Target, a DUF370 domain-containing protein from Eubacteriales: MILHIGAREMVFLKDIVAIIRYEGLSQSKDGKSYLGELKAQNHLVDISGGRPSSLVVLKDGRCYLSAISAPTLLHRYEEGGLLDGDEQL

Starting antibody Fv: VH: QVQLVQSGAEVKKPGASVKLSCKASGFTFTNYYLSWVRQAPGQGLEWMGEIDLESGSTNYAQKFQGRVTITADTSTSTAYMELSSLRSEDTAVYYCARQDIPAVKSENYFILRSGYSWGQGTLVTVSS VL: DIQMTQSPSSLSASVGDKVTITCHASQGIIIILAWYQQKPGKAPKPLIYAASNLQSGVPSRFSGGGSGADYTLTISSLQPEDFATYYCQQGLRLPLTFGQGTKVEIK

Backbone model:
Amino acid sequence: MILHIGAREMVFLKDIVAIIRYEGLSQSKDGKSYLGELKAQNHLVDISGGRPSSLVVLKDGRCYLSAISAPTLLHRYEEGGLLDGDEQL
Amino acid sequence: QVQLVQSGAEVKKPGASVKLSCKASGFTFTNYYLSWVRQAPGQGLEWMGEIDLESGSTNYAQKFQGRVTITADTSTSTAYMELSSLRSEDTAVYYCARQDIPAVKSENYFILRSGYSWGQGTLVTVSS
Amino acid sequence: DIQMTQSPSSLSASVGDKVTITCHASQGIIIILAWYQQKPGKAPKPLIYAASNLQSGVPSRFSGGGSGADYTLTISSLQPEDFATYYCQQGLRLPLTFGQGTKVEIK
Repeated sequence: MILHIGAREMVFLKDIVAIIRYEGLSQSKDGKSYLGELKAQNHLVDISGGRPSSLVVLKDGRCYLSAISAPTLLHRYEEGGLLDGDEQL
Repeated sequence: QVQLVQSGAEVKKPGASVKLSCKASGFTFTNYYLSWVRQAPGQGLEWMGEIDLESGSTNYAQKFQGRVTITADTSTSTAYMELSSLRSEDTAVYYCARQDIPAVKSENYFILRSGYSWGQGTLVTVSS
Repeated sequence: DIQMTQSPSSLSASVGDKVTITCHASQGIIIILAWYQQKPGKAPKPLIYAASNLQSGVPSRFSGGGSGADYTLTISSLQPEDFATYYCQQGLRLPLTFGQGTKVEIK
């Protein structure tokens, strides 16, 4: 099962750890620190064309800045059918 | 409903190998990663590696690279871990663990992975 | 690798006490943190996922919090059955790593 994350990039649903709104991330102290760490580690791949809307976080350490919104990517993820009865409160 | 049932205790001599099994039920087997985590007596938890239960692709902790082999059989919903060249410090309880997909939704963060569901553990004793 | 450091390593407390255990990650982990309870001879029992979400069936006296690199597990009123070792785990990046554990003993 794959997720299209923009700019013809695709990732496996099972490898996605988190999908984060870029605006919320870039405006918080913890989010700015996290982004700074990703940049320093060369783990950040910008595929947004200069208009980031979301961050897709993978378990191998790679993170993609995407122009596709986090809610849109989550909807696509949910259509992939991976959730097997383990729901959050 | 999620169950991970592990094989029974093993006693081994130094230099031998051990192969442990983990039979899964209550979930779609191929949708998950499964990890092996060990705990030496009186010690903490140590991640050994994982397998993608669909593709068979593996990731191993550097400490175990070259000694550990994790495999799976999708027809029986069973994962395996083999550890070779056993030493007395390999005496531990070995757990299989499935990484959960909780789908936590907050205003800005959609957290799709967090923690484990655990098997009951298998004691491996390596006596010199 | 992301290193996880728990504090304290052990503690003694009385029934009814408030207990707080901390977990520090060597870098930010964006709330991708789990807490486990383990009793002797048993597998770890999930308590908290995504830093603050209580697993089903876990008593409400357990709570989790924190953000960035610093997280806490709180037991609001310690019960005799809470005598155990507690572990945190980051789930953000391979290899997945655990804190060294906190042993909670009844005074």

Binder residues are marked HC (heavy chain) or LC (light chain) and numbered sequentially along each; unmarked residues are the target's. CDR-H3 pairs with the target strand from Val17 to Arg21 and reaches the helix bearing Leu74 and Tyr77. HC acids meet Lys14 and Lys59, while the LC lies near Tyr34 and Gln41.

Every structure and outcome here is computed, with nothing measured in a laboratory. Each variant is compared with the reference, the best design so far.

## Variant 1

Q: HC Leu112 nestles against Ile16, Ile19 and Tyr77, LC Gly28 bonds to Glu37, and LC Leu92 grazes the target. Is HC Leu112→Tyr + LC Gly28→Thr + LC Leu92→Ala bad news?

A: Yes, predicted binding weakens. The threonine adds contacts, but the tyrosine leaves both isoleucines for Leu74, perhaps too bulky for the leucine's niche.

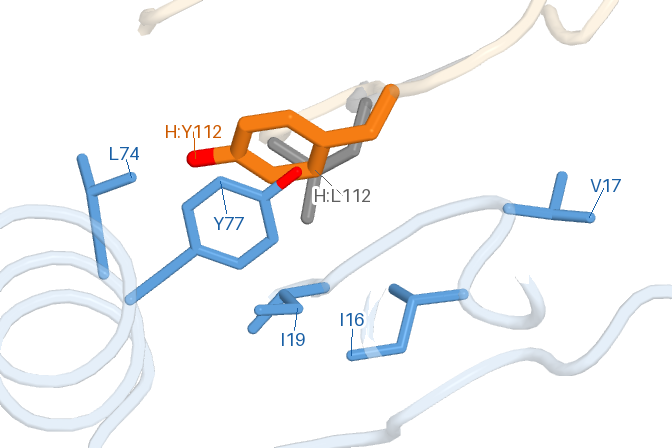
HC Leu112→Tyr near Ile16, Ile19 and Tyr77, with the old side chain gray, the new orange and target residues blue. Only one of the repeated predictions is pictured each time, with dashes for its possible hydrogen bonds; the text follows the consensus of the predictions, so the two can differ.

## Variant 2

Q: HC Ile111 brushes Val17 and Ala18; LC Leu94 pairs backbones with Lys59. What's the verdict on HC Ile111→Pro + LC Leu94→Met?

A: Unfavourable, with much weaker predicted binding. The methionine loses that backbone bond, and proline may strain the paired stretch of CDR-H3.

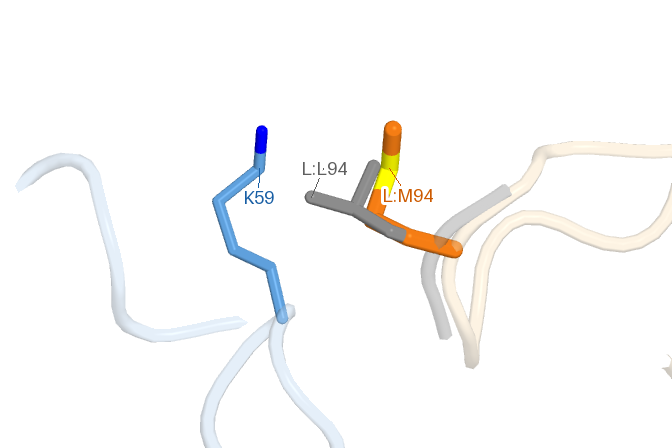
LC Leu94→Met beside Lys59.

## Variant 3

Q: HC Tyr32 touches Asp84, HC Tyr33 hydrogen-bonds to Asp15, and HC Leu112 fills its niche. How does HC Tyr32→Arg + HC Tyr33→Phe + HC Leu112→His affect binding's thermodynamic favourability?

A: It drops steeply in the prediction. Those contacts disappear and the binder shifts. Polar histidine probably suits the greasy niche poorly.

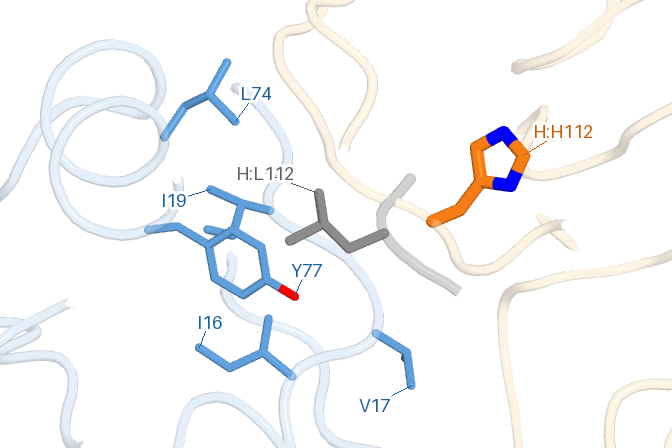
HC Leu112→His near Ile16, Val17, Ile19 and Tyr77.

## Variant 4

Q: HC Tyr32 rests on Asp84, and LC Ile30 on Tyr34. Does HC Tyr32→Trp + LC Ile30→Thr enhance binding?

A: No, predicted binding falls sharply. The tryptophan leaves Asp84. Threonine still touches Tyr34 but offers less nonpolar surface, which may matter.

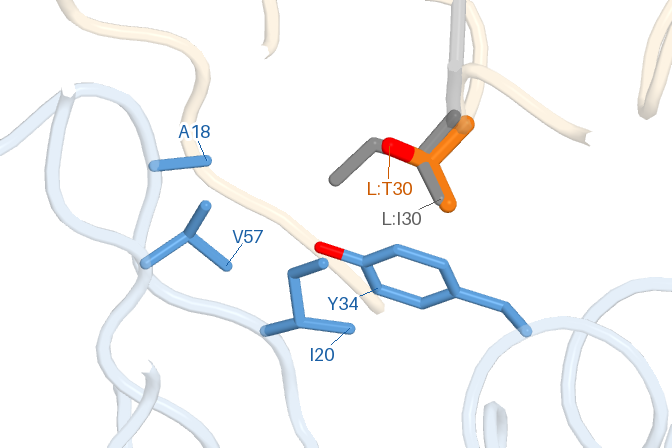
LC Ile30→Thr near Tyr34 and Val57.

## Variant 5

Q: HC Thr28 makes no stable contact, HC Asn31 touches Leu82, and LC Gly91 skims Val17. What does HC Thr28→Pro + HC Asn31→Asp + LC Gly91→Leu do to recognition?

A: Modelled recognition looks essentially the same, so the reference stays. Contacts with Leu82 and Leu83 lapse, suggesting the target's tail contributes little.

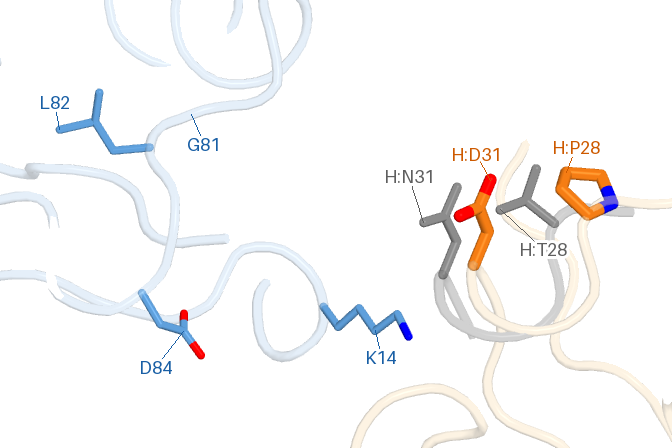
HC Asn31→Asp + HC Thr28→Pro near Lys14 and Leu82.

## Variant 6

Q: HC Ile101 touches Leu82 and Leu83, HC Asn108 meets Arg21 and Gly24, and HC Leu112 occupies its niche. Would HC Ile101→Val + HC Asn108→Ile + HC Leu112→Lys be bad news?

A: Yes, very bad news for predicted binding. The valine loses contact and the binder moves. Lysine bonds to Tyr77 but abandons the isoleucines, plausibly because charge is unwelcome there.

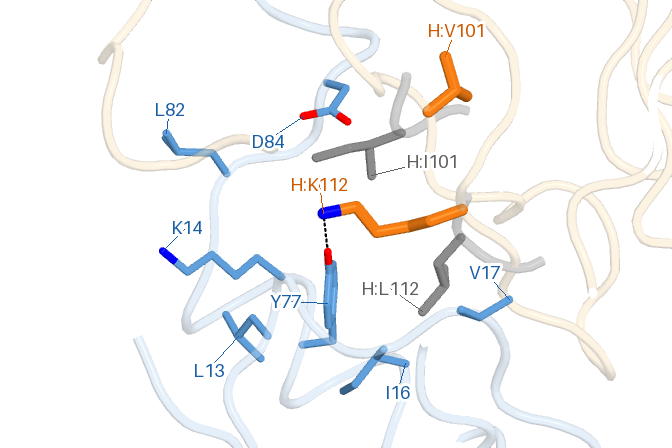
HC Leu112→Lys + HC Ile101→Val near Ile16, Tyr77 and Leu82.

## Variant 7

Q: HC Ile101 lies against the tail, while HC Val104 has no regular partner. What's the verdict on HC Ile101→Tyr + HC Val104→Arg?

A: Unfavourable: computed binding weakens. The tyrosine turns to Lys14 and the arginine finds nothing. HC Lys105 loses its salt bridge to Glu78, a possible cause.

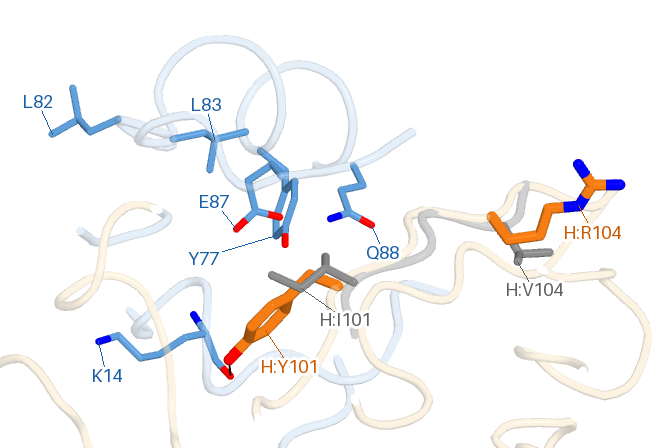
HC Ile101→Tyr + HC Val104→Arg near Lys14, Leu82 and Leu83.

## Variant 8

Q: HC Tyr32 contacts Asp84; HC Asp100 has no steady target partner. How does binding's favourability respond to HC Tyr32→Met + HC Asp100→Pro?

A: It is about unchanged in the model, and neither mutation is kept. Neither new residue engages the target, so the Asp84 contact seems dispensable.

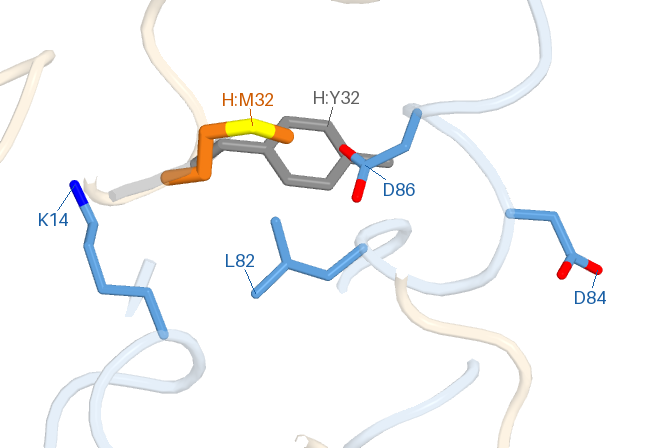
HC Tyr32→Met near Leu82 and Asp84.

## Variant 9

Q: HC Thr30 bonds to Lys14, HC Asn108 lies against Arg21 and Gly24, and HC Ile111 skims the strand. Does HC Thr30→Ser + HC Asn108→Arg + HC Ile111→Pro enhance binding?

A: No, it greatly reduces predicted binding. Backbone bonds survive, but the arginine loses the asparagine's packing. Both variants with this proline fare badly, though neither isolates it.

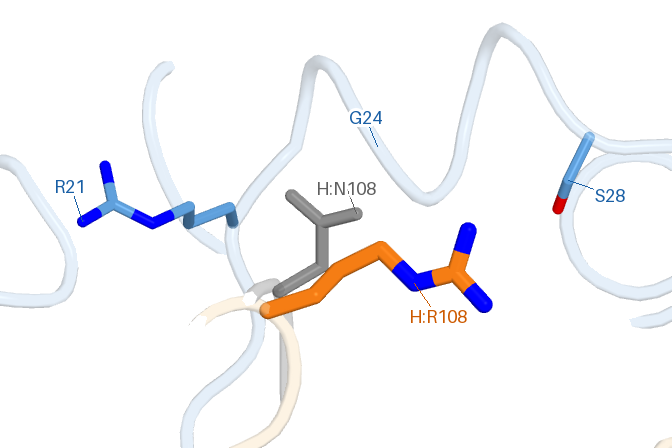
HC Asn108→Arg near Arg21 and Gly24.

## Variant 10

Q: HC Thr30 bonds to Lys14, and HC Tyr33 touches Lys14, Asp15 and Lys59. How would HC Thr30→Arg + HC Tyr33→Arg affect recognition?

A: Predicted recognition suffers. HC Arg33 gains a salt bridge to Asp15 but sits close to Lys59, where repulsion may outweigh it.

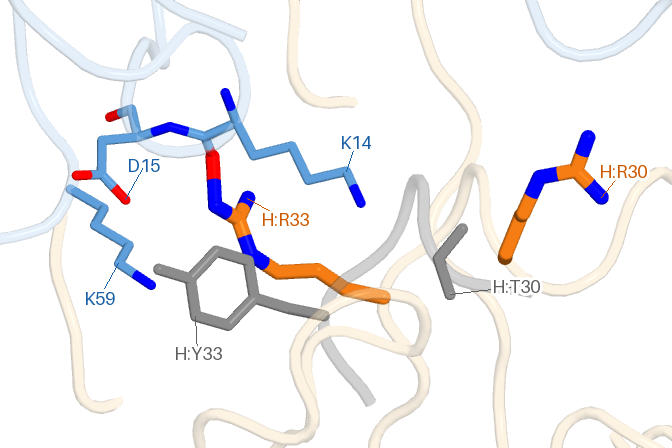
HC Tyr33→Arg + HC Thr30→Arg near Lys14, Asp15 and Lys59.

## Variant 11

Q: HC Phe27 has no steady target contact, HC Gln99 bonds to Lys59, and LC Leu92 grazes Tyr34 and Val57. Is HC Phe27→Asn + HC Gln99→Phe + LC Leu92→Tyr bad news?

A: Yes, modelled binding declines, although the tyrosine engages Tyr34 and Val57. The Lys59 bond goes, but neutral variants lose it too, so the contacts leave this unexplained.

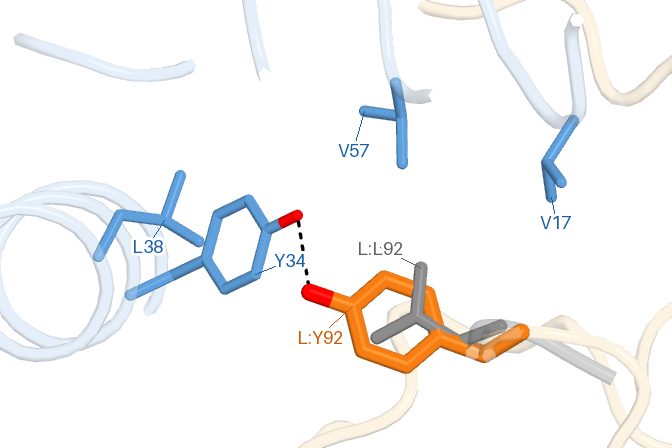
LC Leu92→Tyr near Tyr34 and Val57.

## Variant 12

Q: HC Phe110 sits against Ile19, Ala70, Pro71 and Leu74; LC Leu96 makes no lasting contact. What's the verdict on HC Phe110→Tyr + LC Leu96→Tyr?

A: Favourable: predicted binding improves, and this becomes the reference. HC Tyr110 preserves the ring's packing, LC Tyr96 brushes Lys59, and LC Arg93 reaches Asp60. Either mutation could be responsible.

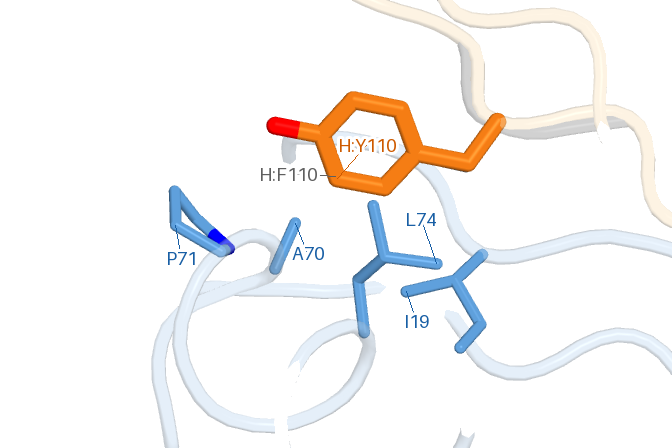
HC Phe110→Tyr among Ile19, Ala70, Pro71 and Leu74.

## Variant 13

Q: HC Tyr33 touches Asp15 and both lysines; HC Ile101 holds the tail. How does HC Tyr33→Asp + HC Ile101→Val affect binding's favourability?

A: It goes down in the prediction. The aspartate forms a salt bridge with Lys59, perhaps too little to repay the packing lost at both positions.

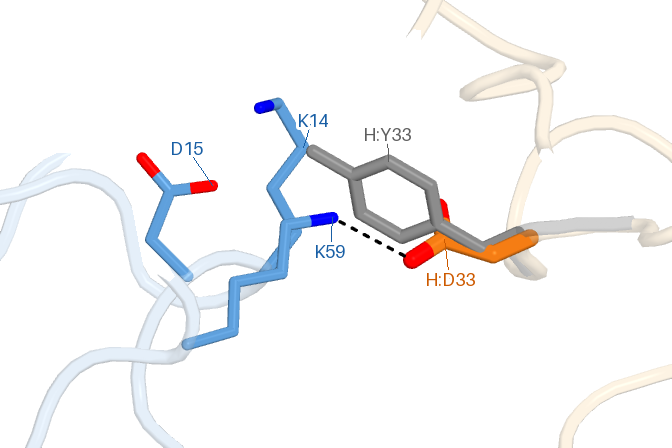
HC Tyr33→Asp near Lys14, Asp15 and Lys59.

## Variant 14

Q: HC Tyr110 and HC Leu112 both pack against Ile19, and LC Leu94 against Lys59. Does HC Tyr110→Trp + HC Leu112→Met + LC Leu94→Gln enhance binding?

A: No, computed binding is far weaker. Both HC residues gain contacts, while the glutamine keeps only its backbone bond. Crowding or lost Lys59 packing might explain it.

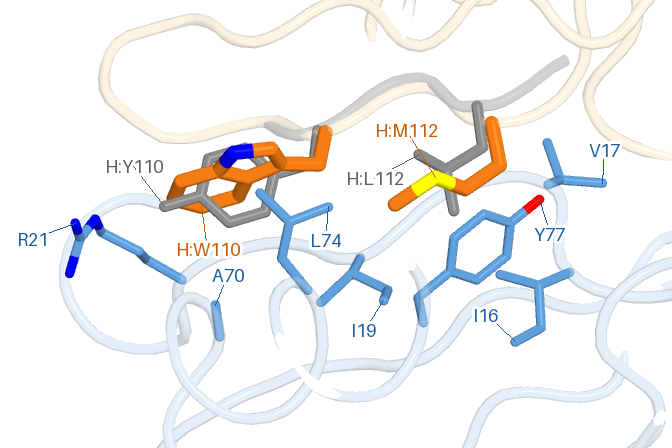
HC Tyr110→Trp + HC Leu112→Met near Ile19, Arg21, Leu74 and Tyr77.

## Variant 15

Q: HC Ile101 meets the tail, HC Tyr110 covers Ile19, Ala70 and Pro71, and LC Tyr96 brushes Lys59. What happens to recognition with HC Ile101→Phe + HC Tyr110→Lys + LC Tyr96→Trp?

A: It suffers in the model. The new rings find contacts, but the lysine gives up most of the tyrosine's packing and approaches Arg21, probably repelling it.

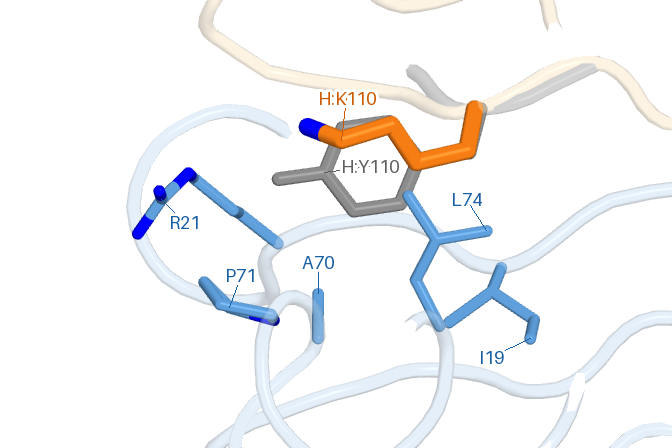
HC Tyr110→Lys near Ile19, Arg21, Ala70 and Pro71.

## Variant 16

Q: HC Ile101 bonds to Asp84, LC Leu92 skims Tyr34, and LC Arg93 bonds to Gln41 and His43. Is HC Ile101→Tyr + LC Leu92→Met + LC Arg93→Trp bad news?

A: Yes, predicted binding weakens. The tyrosine reaches Lys14 and the methionine settles on Tyr34, but tryptophan loses the arginine's hydrogen bonds, a plausible cost.

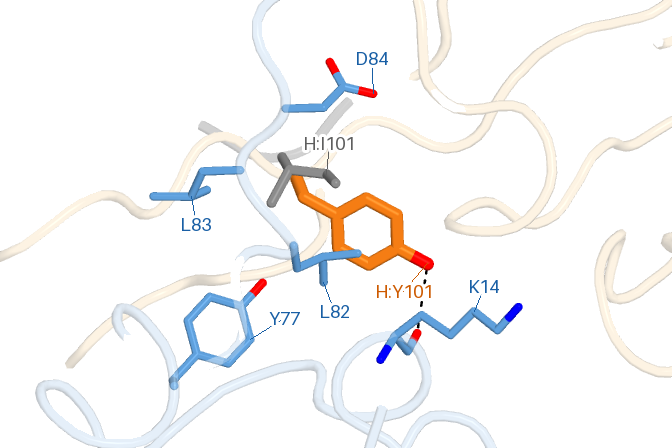
HC Ile101→Tyr near Lys14, Leu82 and Asp84.

## Variant 17

Q: HC Tyr33 touches Asp15 and both lysines, HC Ala103 touches Leu83, and HC Arg113 bonds to Lys14, Ile16 and Val17. What's the verdict on HC Tyr33→Asp + HC Ala103→Ile + HC Arg113→Lys?

A: Favourable: predicted binding improves, giving a new reference. The aspartate pairs with Lys59, the isoleucine reaches Tyr77, and the lysine holds Lys14 while nearing Lys59. The same aspartate appears in the weaker Variant 13, so its value may depend on its companions.

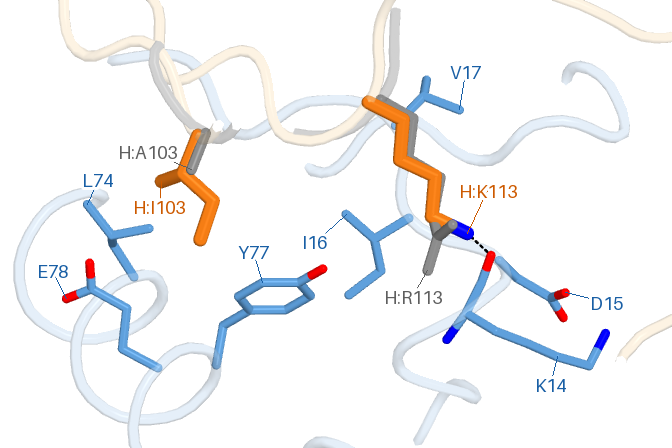
HC Arg113→Lys + HC Ala103→Ile near Lys14, Val17 and Tyr77.

## What the target wants

The best design overall is Variant 17, which carries forward both mutations of Variant 12: VH: QVQLVQSGAEVKKPGASVKLSCKASGFTFTNYDLSWVRQAPGQGLEWMGEIDLESGSTNYAQKFQGRVTITADTSTSTAYMELSSLRSEDTAVYYCARQDIPIVKSENYYILKSGYSWGQGTLVTVSS VL: DIQMTQSPSSLSASVGDKVTITCHASQGIIIILAWYQQKPGKAPKPLIYAASNLQSGVPSRFSGGGSGADYTLTISSLQPEDFATYYCQQGLRLPYTFGQGTKVEIK

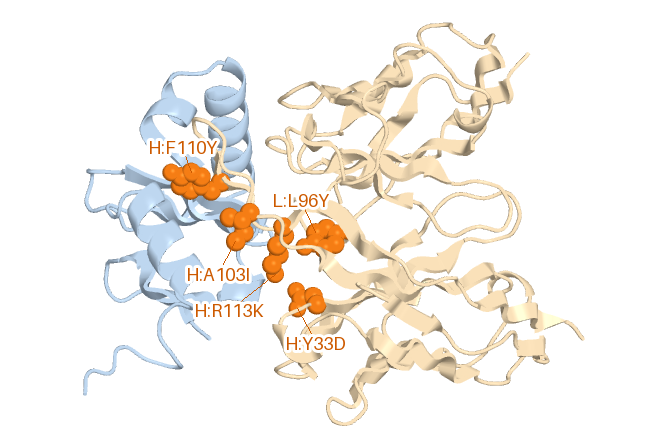
The final complex, with the target pale blue, the binder pale orange and side chains changed from the start as orange spheres.

The predictions favour a CDR-H3 whose backbone pairs with Val17, Ile19 and Arg21 through HC positions 112, 110 and 108. They favour leucine at HC 112, tyrosine or phenylalanine at HC 110, and possibly isoleucine at HC 103 against Tyr77.

Around this nonpolar core, the best model matches charges: HC Asp33 and HC Glu50 with Lys59, HC Asp52 with Lys14, and HC Lys105 with Glu78. It retains LC Ile30 on Tyr34, LC Arg93 at Gln41 and LC Leu94 on Lys59, while contacts with the tail look negotiable.

Predicted binding is weaker in variants with proline at HC 111, any tested replacement at HC 112, lysine or tryptophan at HC 110, or arginine at HC 33. Because mutations always come in groups, these are inferences about individual residues.